A helical minibinder against KdsC

The starting design is a 67-residue minibinder that rests two helices against its target, the 3-deoxy-D-manno-octulosonate 8-phosphate phosphatase KdsC. All structures and binding changes here are computational predictions, not experimental observations.

Target sequence: MSDLTKRLQAVKLFAMDVDGILSDGQIIYDANGIETKAFYVQDGVGLKALKEQGIILAIITGRSSPMVARRADELGIDHVVQGRDDKFTALSALVDELGLSVSECMYMGDDLPDLKAVRESGVGVSVPNGCAETQAVADIVTIKSGGHGAVREVCEQLLKAKGAYDAFIAQYI

Starting design: MELTEENKELAEKNIVVYRRMKEQAGDLSEEEVFEKFLEAFEHLLKKQGIDVPVEAFVELFRELDKQ

Computed backbone of the complex, before any changes:
């Protein structure tokens, strides 16, 4: 069993950024200055499967938006931390509150504010649309980009490491 | 201690982190920034199960920094 597989098996908390991870990282305003945000639907099925495995889900984002709060509610995200660009400090505080260790976290991020959380977490994940620095410290760089299936891809890898992938697929086939 | 090709590739990927830290150094000397970078890189080595002391990477990082 690979060292990465052992670390994936130890994951109890999956924390993720929004922009560039759950979304493709674009900030979209209409002519009236109203912000919109696009999420990838297939991520939801993957995240729900992780929750069914008892994995705690968290969002840690530097922006603050009602669209994020709404999506997190739809997904049943257990912890939503908005307005925090100090990602590792926010993650560490959440981990302490939950009685977990950083080694039991998987953190997924794309940009410099994510770098420390990606490096220090038990499993650090980045994406092809992420910056080179954050990719360099990641344990996994996904094949699919943020907003285009990256989160779903990681959900499936985690389910496989936990021996739950076949059961997940069997629900639908 | 000899570095594998995989260890060299990891160092090559991480030189951009060091370069960014130098750009953000503020009042820290270049040597202080390098020491902080090595501490962070040592953590990465330990997390990835690479049983090579961080000191074995020092000369490679200095060469990479010269471009």
């Amino acid at each position: 069993m690979s060292d990465l597989t052992k670390r994936l098996q130890a994951v109890k908390l999956f924390a993720m950024d929004v922009d560039g991870i759950l979304s493709d990282g674009q900030i979209i305003y209409d002519a009236n200055g109203i912000e919109t945000k696009a999420f990838y639907v297939q991520d939801g099925v993957g995240l729900k499967a992780l929750k069914e495995q008892g994995i705690i889900l968290a969002i840690i984002t530097g922006r603050s938006s009602p669209m994020v709060a709404r999506r997190a509610d739809e997904l049943g995200i257990d912890h939503v931390v908005q307005g925090r660009d100090d990602k590792f400090t926010a993650l560490s505080a959440l981990v302490d509150e939950l009685g977990l260790s950083v080694s039991e976290c998987m953190y997924m991020g794309d940009d410099l504010p994510d770098l420390k959380a990606v490096r220090e977490s038990g499993v650090g994940v980045s994406v092809p649309n992420g910056c080179a620095e954050t990719q360099a410290v990641a344990d996994i760089v996904t094949i699919k980009s943020g907003g285009h299936g990256a989160v779903r891809e990681v959900c499936e890898q985690l389910l496989k490491a936990k021996g739950a992938y076949d059961a997940f697929i069997a629900q639908y086939i | 201690m000899e570095l594998t090709e995989e260890n060299k590739e990891l160092a090559e990927k991480n030189i951009v982190v060091y370069r960014r830290m130098k750009e953000q150094a503020g009042d820290l000397s270049e040597e202080e920034v390098f020491e902080k970078f090595l501490e962070a890189f040592e953590h990465l080595l330990k997390k990835q199960g690479i049983d090579v002391p961080v000191e074995a990477f020092v000369e490679l990082f200095r060469e990479l920094d010269k471009q």

On binder helix 1, Lys13, Val16 and Val17 cover target Leu115, Ala132, Glu133 and Ala136. Binder Asn14 hydrogen-bonds to the backbone of target Ala136, and binder Arg20 pairs with target Glu133. On helix 2, Lys47 forms a salt bridge with target Asp139 and hydrogen-bonds to the target backbone at Val118, Arg119 and Ser121, close to the like-charged target Arg7. Each step changes the template, meaning the best binder so far.

Step 1. Phenylalanine in place of Leu10, arginine in place of His43 and serine in place of Lys47 are predicted to diminish binding. The variant has no reliable placement. Serine is probably too short to reach target Asp139, though replacing the histidine that bonds to target Glu120 may also matter.

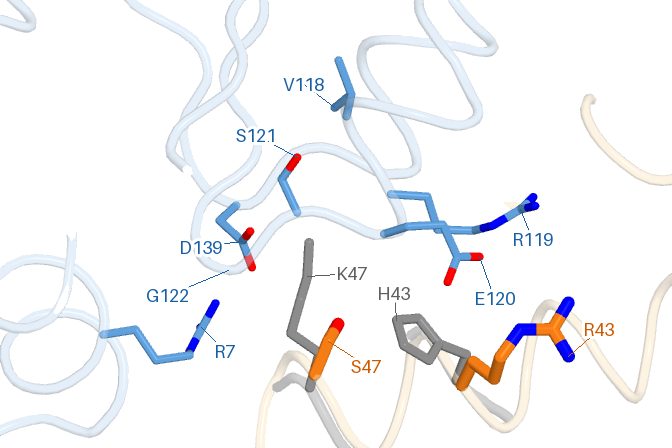
Ser47 and Arg43 overlaid on the template pose near target Arg7, Glu120 and Asp139, with old side chains gray, new ones orange and target residues blue. Here and below, any dashes link polar atoms that lie close in one sampled model; a bond that most other predictions lack is treated as absent in the text.

Step 2. With leucine in place of Arg20, lysine in place of Ala40 and tryptophan in place of Lys47, the design is predicted to bind worse. Its position is uncertain, plausibly because target Glu133 and Asp139 both lose their salt-bridge partners.

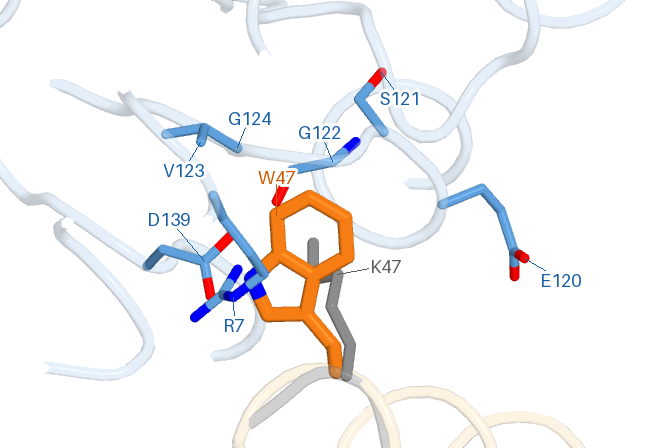
Trp47 overlaid on the template pose near target Arg7, Ser121 and Asp139.

Step 3. Glutamine in place of each of Asn14, Ala40 and Lys47 is computed to be unfavorable. No clear binding mode emerges. Glutamine can donate hydrogen bonds but offers target Asp139 no positive charge, one possible cause among these changes.

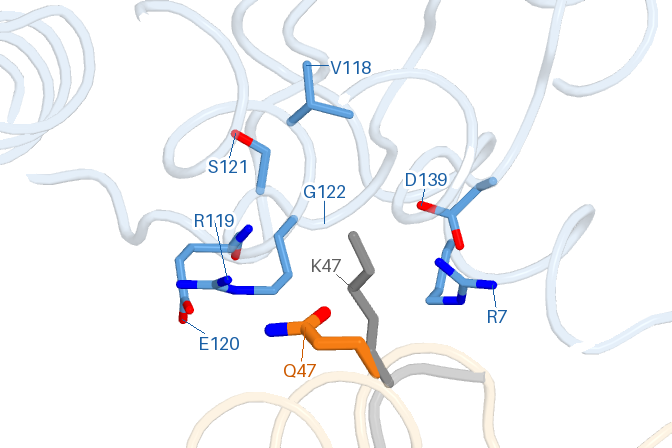
Gln47 overlaid on the template pose near target Arg119, Ser121 and Asp139.

Step 4. Arginine in place of Lys47 and alanine in place of Gly49 give a predicted loss. The pose is unresolved even with the charge preserved. Arginine's broad tip may fit the target backbone poorly, or the binder loop, which only grazes target Asp3, may resist alanine.

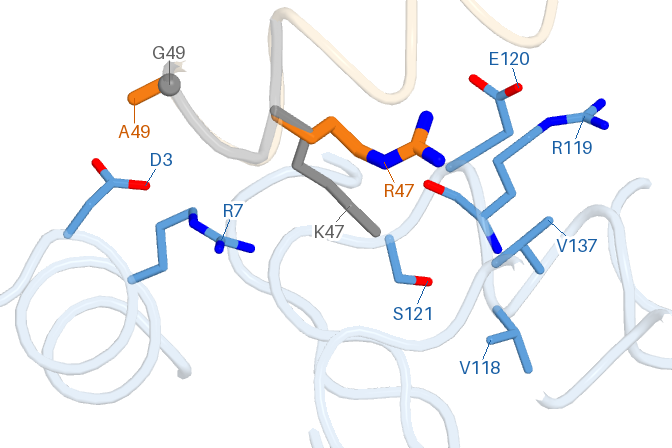
Arg47 and Ala49 overlaid on the template pose near target Asp3, Arg7 and Arg119.

Step 5. Arginine in place of Asn14, with asparagine in place of both Gln48 and Gly49, is predicted to boost binding. The longer Arg14 hydrogen-bonds to the target backbone at Gln135 and Ala138 as well as Ala136. Asn48 and Asn49 turn glancing contacts into hydrogen bonds with target Arg7 and Asp3, respectively. The binder shifts: its Val17 moves from target Glu133 to Gln135 and Ala136, and its Gln24 bonds to the backbone of target Ala132. All three changes enter the template, their contributions unseparated.

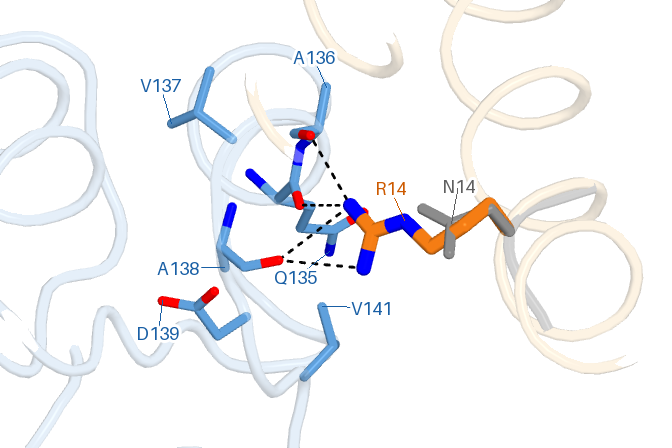
Arg14 near target Gln135, Ala136 and Ala138, with the previous binder overlaid on the new pose.

Step 6. For lysine in place of Arg20 and histidine in place of Asn48, the predicted effect is positive. Lys20 trades a hydrogen bond with target Gln135 for bonds to the target backbone at Pro128 and Gly130, and leans on target Ala132. His48 gives up target Arg7 to bond with target Asp3 and Asp139 and rest against Leu4 beside them. A polar ring seems suited to this partly acidic, partly nonpolar patch. Both changes are kept.

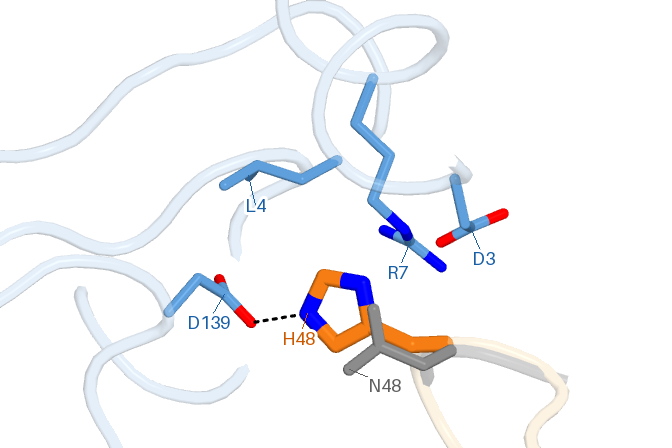
His48 in place of asparagine, with target Asp3, Leu4, Arg7 and Asp139.

Step 7. Tryptophan in place of Arg14, phenylalanine in place of Gln24 and isoleucine in place of Leu44 bring a large predicted loss. The variant cannot be placed with confidence. Arg14 and Gln24 both bond to the target backbone in the template, a role the aromatic replacements probably fill poorly.

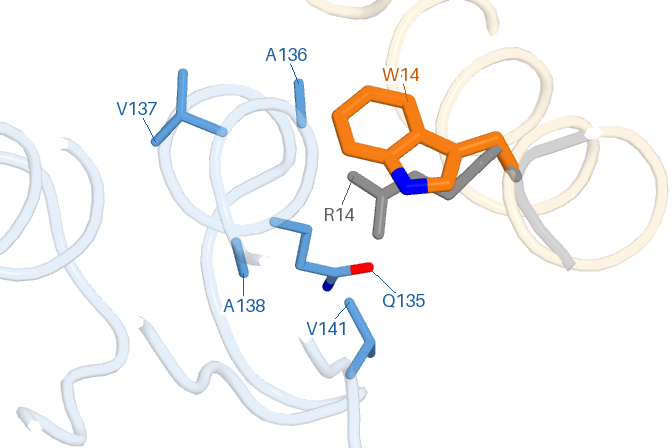
Trp14 overlaid on the template pose near target Gln135, Ala136 and Ala138.

Step 8. Aspartate in place of Lys47 is predicted to diminish binding sharply. The binder adopts a different pose, where Asp47 has no lasting target contact. This lone change shows that the position matters: a short acid presumably repels target Asp139 and cannot donate lysine's hydrogen bonds to the target backbone.

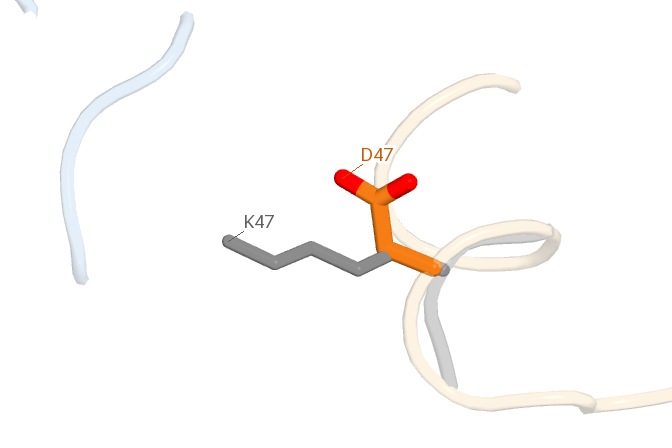
Asp47 with the previous binder overlaid on the new pose and no target residues drawn.

Step 9. Tryptophan in place of Arg14 and asparagine in place of Lys47 are computed to be highly unfavorable. No dependable pose remains, perhaps because each helix loses a long, positive side chain that grips the target backbone.

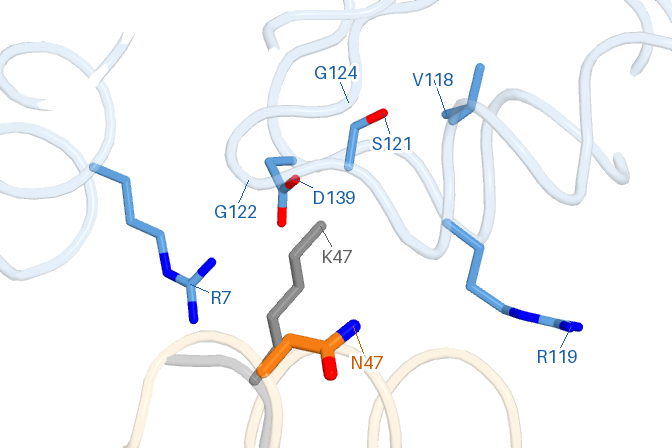
Asn47 overlaid on the template pose near target Arg119, Ser121 and Asp139.

Step 10. With tryptophan in place of His43, glutamine in place of Lys47 and valine in place of His48, the design is predicted to bind far worse. Its placement is unclear. Target Asp139 loses both its lysine and histidine partners, a likely contributor.

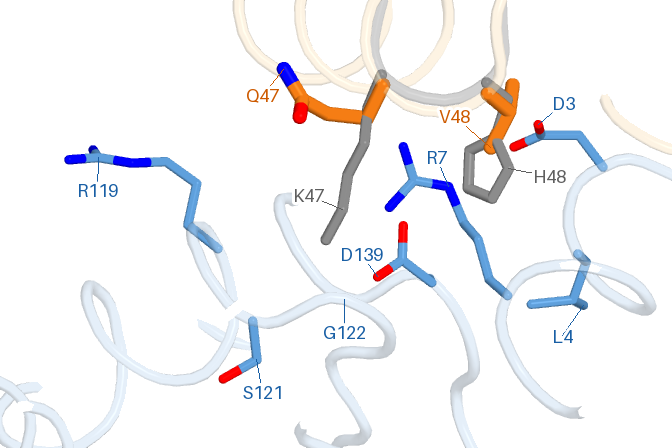
Gln47 and Val48 overlaid on the template pose near target Asp3, Leu4 and Asp139.

Step 11. Leucine in place of Ala40, asparagine in place of His43 and isoleucine in place of Asn49 have a strongly negative predicted effect. In the template, Ala40 meets target Ala136, His43 lies against target Arg119, and Asn49 only brushes target Asp3. With no trustworthy new pose, these modest contacts leave the loss unexplained.

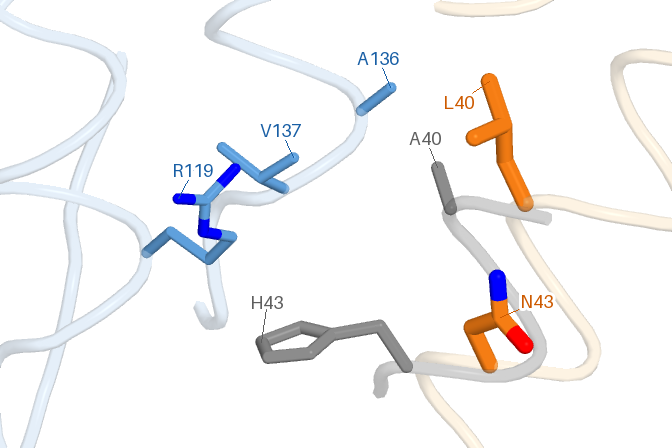
Leu40 and Asn43 in place of alanine and histidine, with target Arg119, Ala136 and Val137.

Step 12. Arginine in place of Lys20, methionine in place of Ala40 and phenylalanine in place of Asn49 are predicted to diminish binding greatly. Yet Arg20 keeps lysine's backbone bonds and adds target Gln135, while Met40 spreads over target Glu133, Ala136 and Val137. Phe49 merely skims target Arg7, and binder His48 stops packing against target Asp139. The contacts do not readily explain so large a loss.

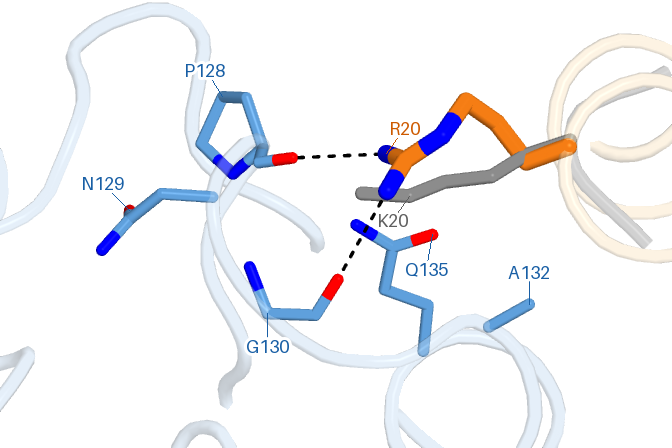
Arg20 in place of lysine, with target Pro128, Gly130 and Gln135.

Step 13. Serine in place of Lys20, glutamate in place of Ala40 and histidine in place of Lys47 give a steep predicted loss. The binder finds no convincing pose. Histidine, shorter and mostly neutral, probably cannot sustain the salt bridge to target Asp139, though the other changes may contribute.

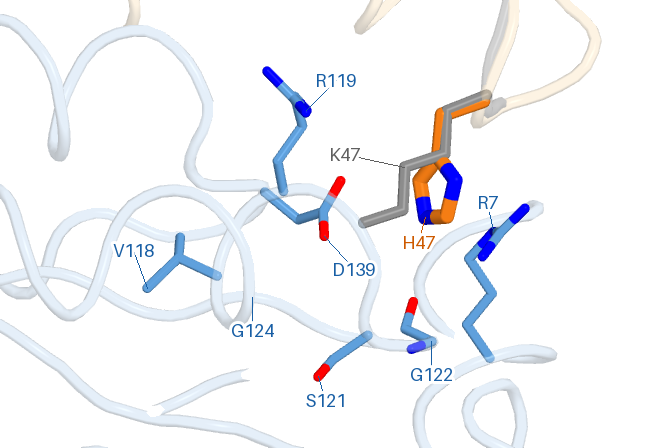
His47 overlaid on the template pose near target Arg7, Ser121 and Asp139.

Step 14. Phenylalanine in place of Met21, glutamate in place of Ala40 and methionine in place of Leu44 are computed to be very unfavorable. The original residues touch target Ala132, Ala136 and Asp139, respectively, while the new contacts are uncertain. Added bulk or charge may disturb this packing.

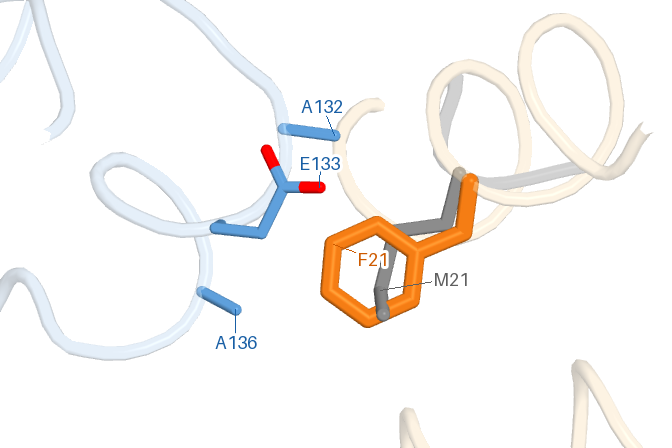
Phe21 in place of methionine, with target Ala132, Glu133 and Ala136.

Step 15. Threonine in place of Lys20 yields a predicted gain. Thr20 forgoes the backbone bonds to target Pro128 and Gly130, stays against target Ala132, and both touches and hydrogen-bonds to target Gln135. Binder Val16 now meets target Pro128 and Val141, suggesting that the compact side chain lets helix 1 resettle. Binder Arg14 loses its bond to target Ala136, and binder Met21 and Ala40 lose packing. Thr20 joins the template.

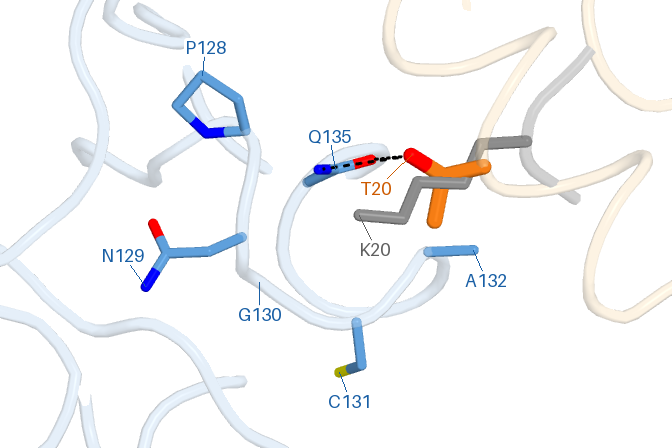
Thr20 in place of lysine, with target Pro128, Ala132 and Gln135.

Step 16. With tryptophan in place of Thr20 and glutamate in place of Gln24, the design is predicted to bind much worse. No firm pose results. Tryptophan may crowd target Ala132 and Gln135, while glutamate may repel target Glu133, which Gln24 only grazes.

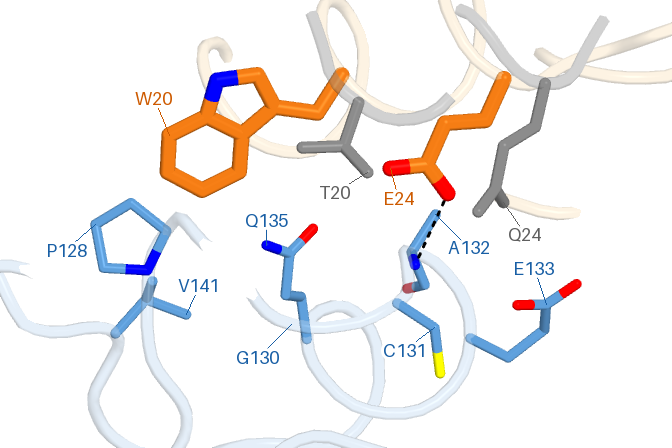
Trp20 and Glu24 in place of threonine and glutamine, with target Ala132, Glu133 and Gln135.

The best design comes from step 15 and is predicted to bind far better than the start, with a confidently modelled interface. It carries forward Arg14, Thr20, His48 and Asn49.

Final design: MELTEENKELAEKRIVVYRTMKEQAGDLSEEEVFEKFLEAFEHLLKKHNIDVPVEAFVELFRELDKQ

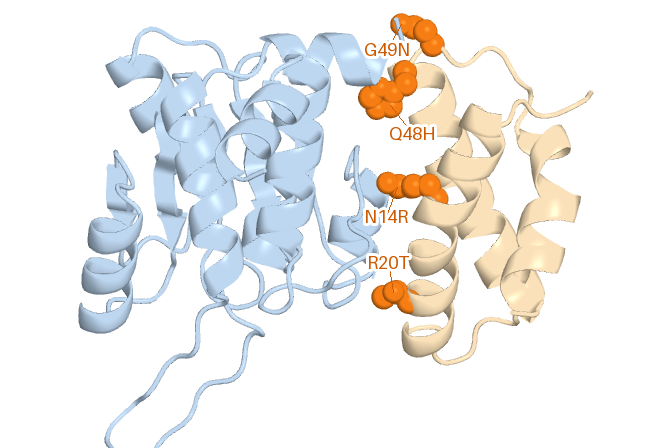
The final complex, with the target pale blue, the binder pale orange and side chains that differ from the start as orange spheres.

On binder helix 1, the predictions favor a long hydrogen-bond donor, Arg14, for the target backbone at Gln135 and Ala138, and a compact polar residue, Thr20, against target Ala132 and Gln135. Between them, the nonpolar Val16 and Val17, never varied, cover target Pro128, Val141, Gln135 and Ala136. On helix 2, they favor Lys47 to pair with target Asp139, and a polar ring, His48, for target Asp3, Leu4 and Asp139. Only binder positions 20 and 47 are tested by lone changes.

The predictions argue against replacing binder Lys47, particularly with an acid. More tentatively, since the changes come in groups, they also disfavor tryptophan at binder positions 14 and 20 and side chains larger than alanine at position 40.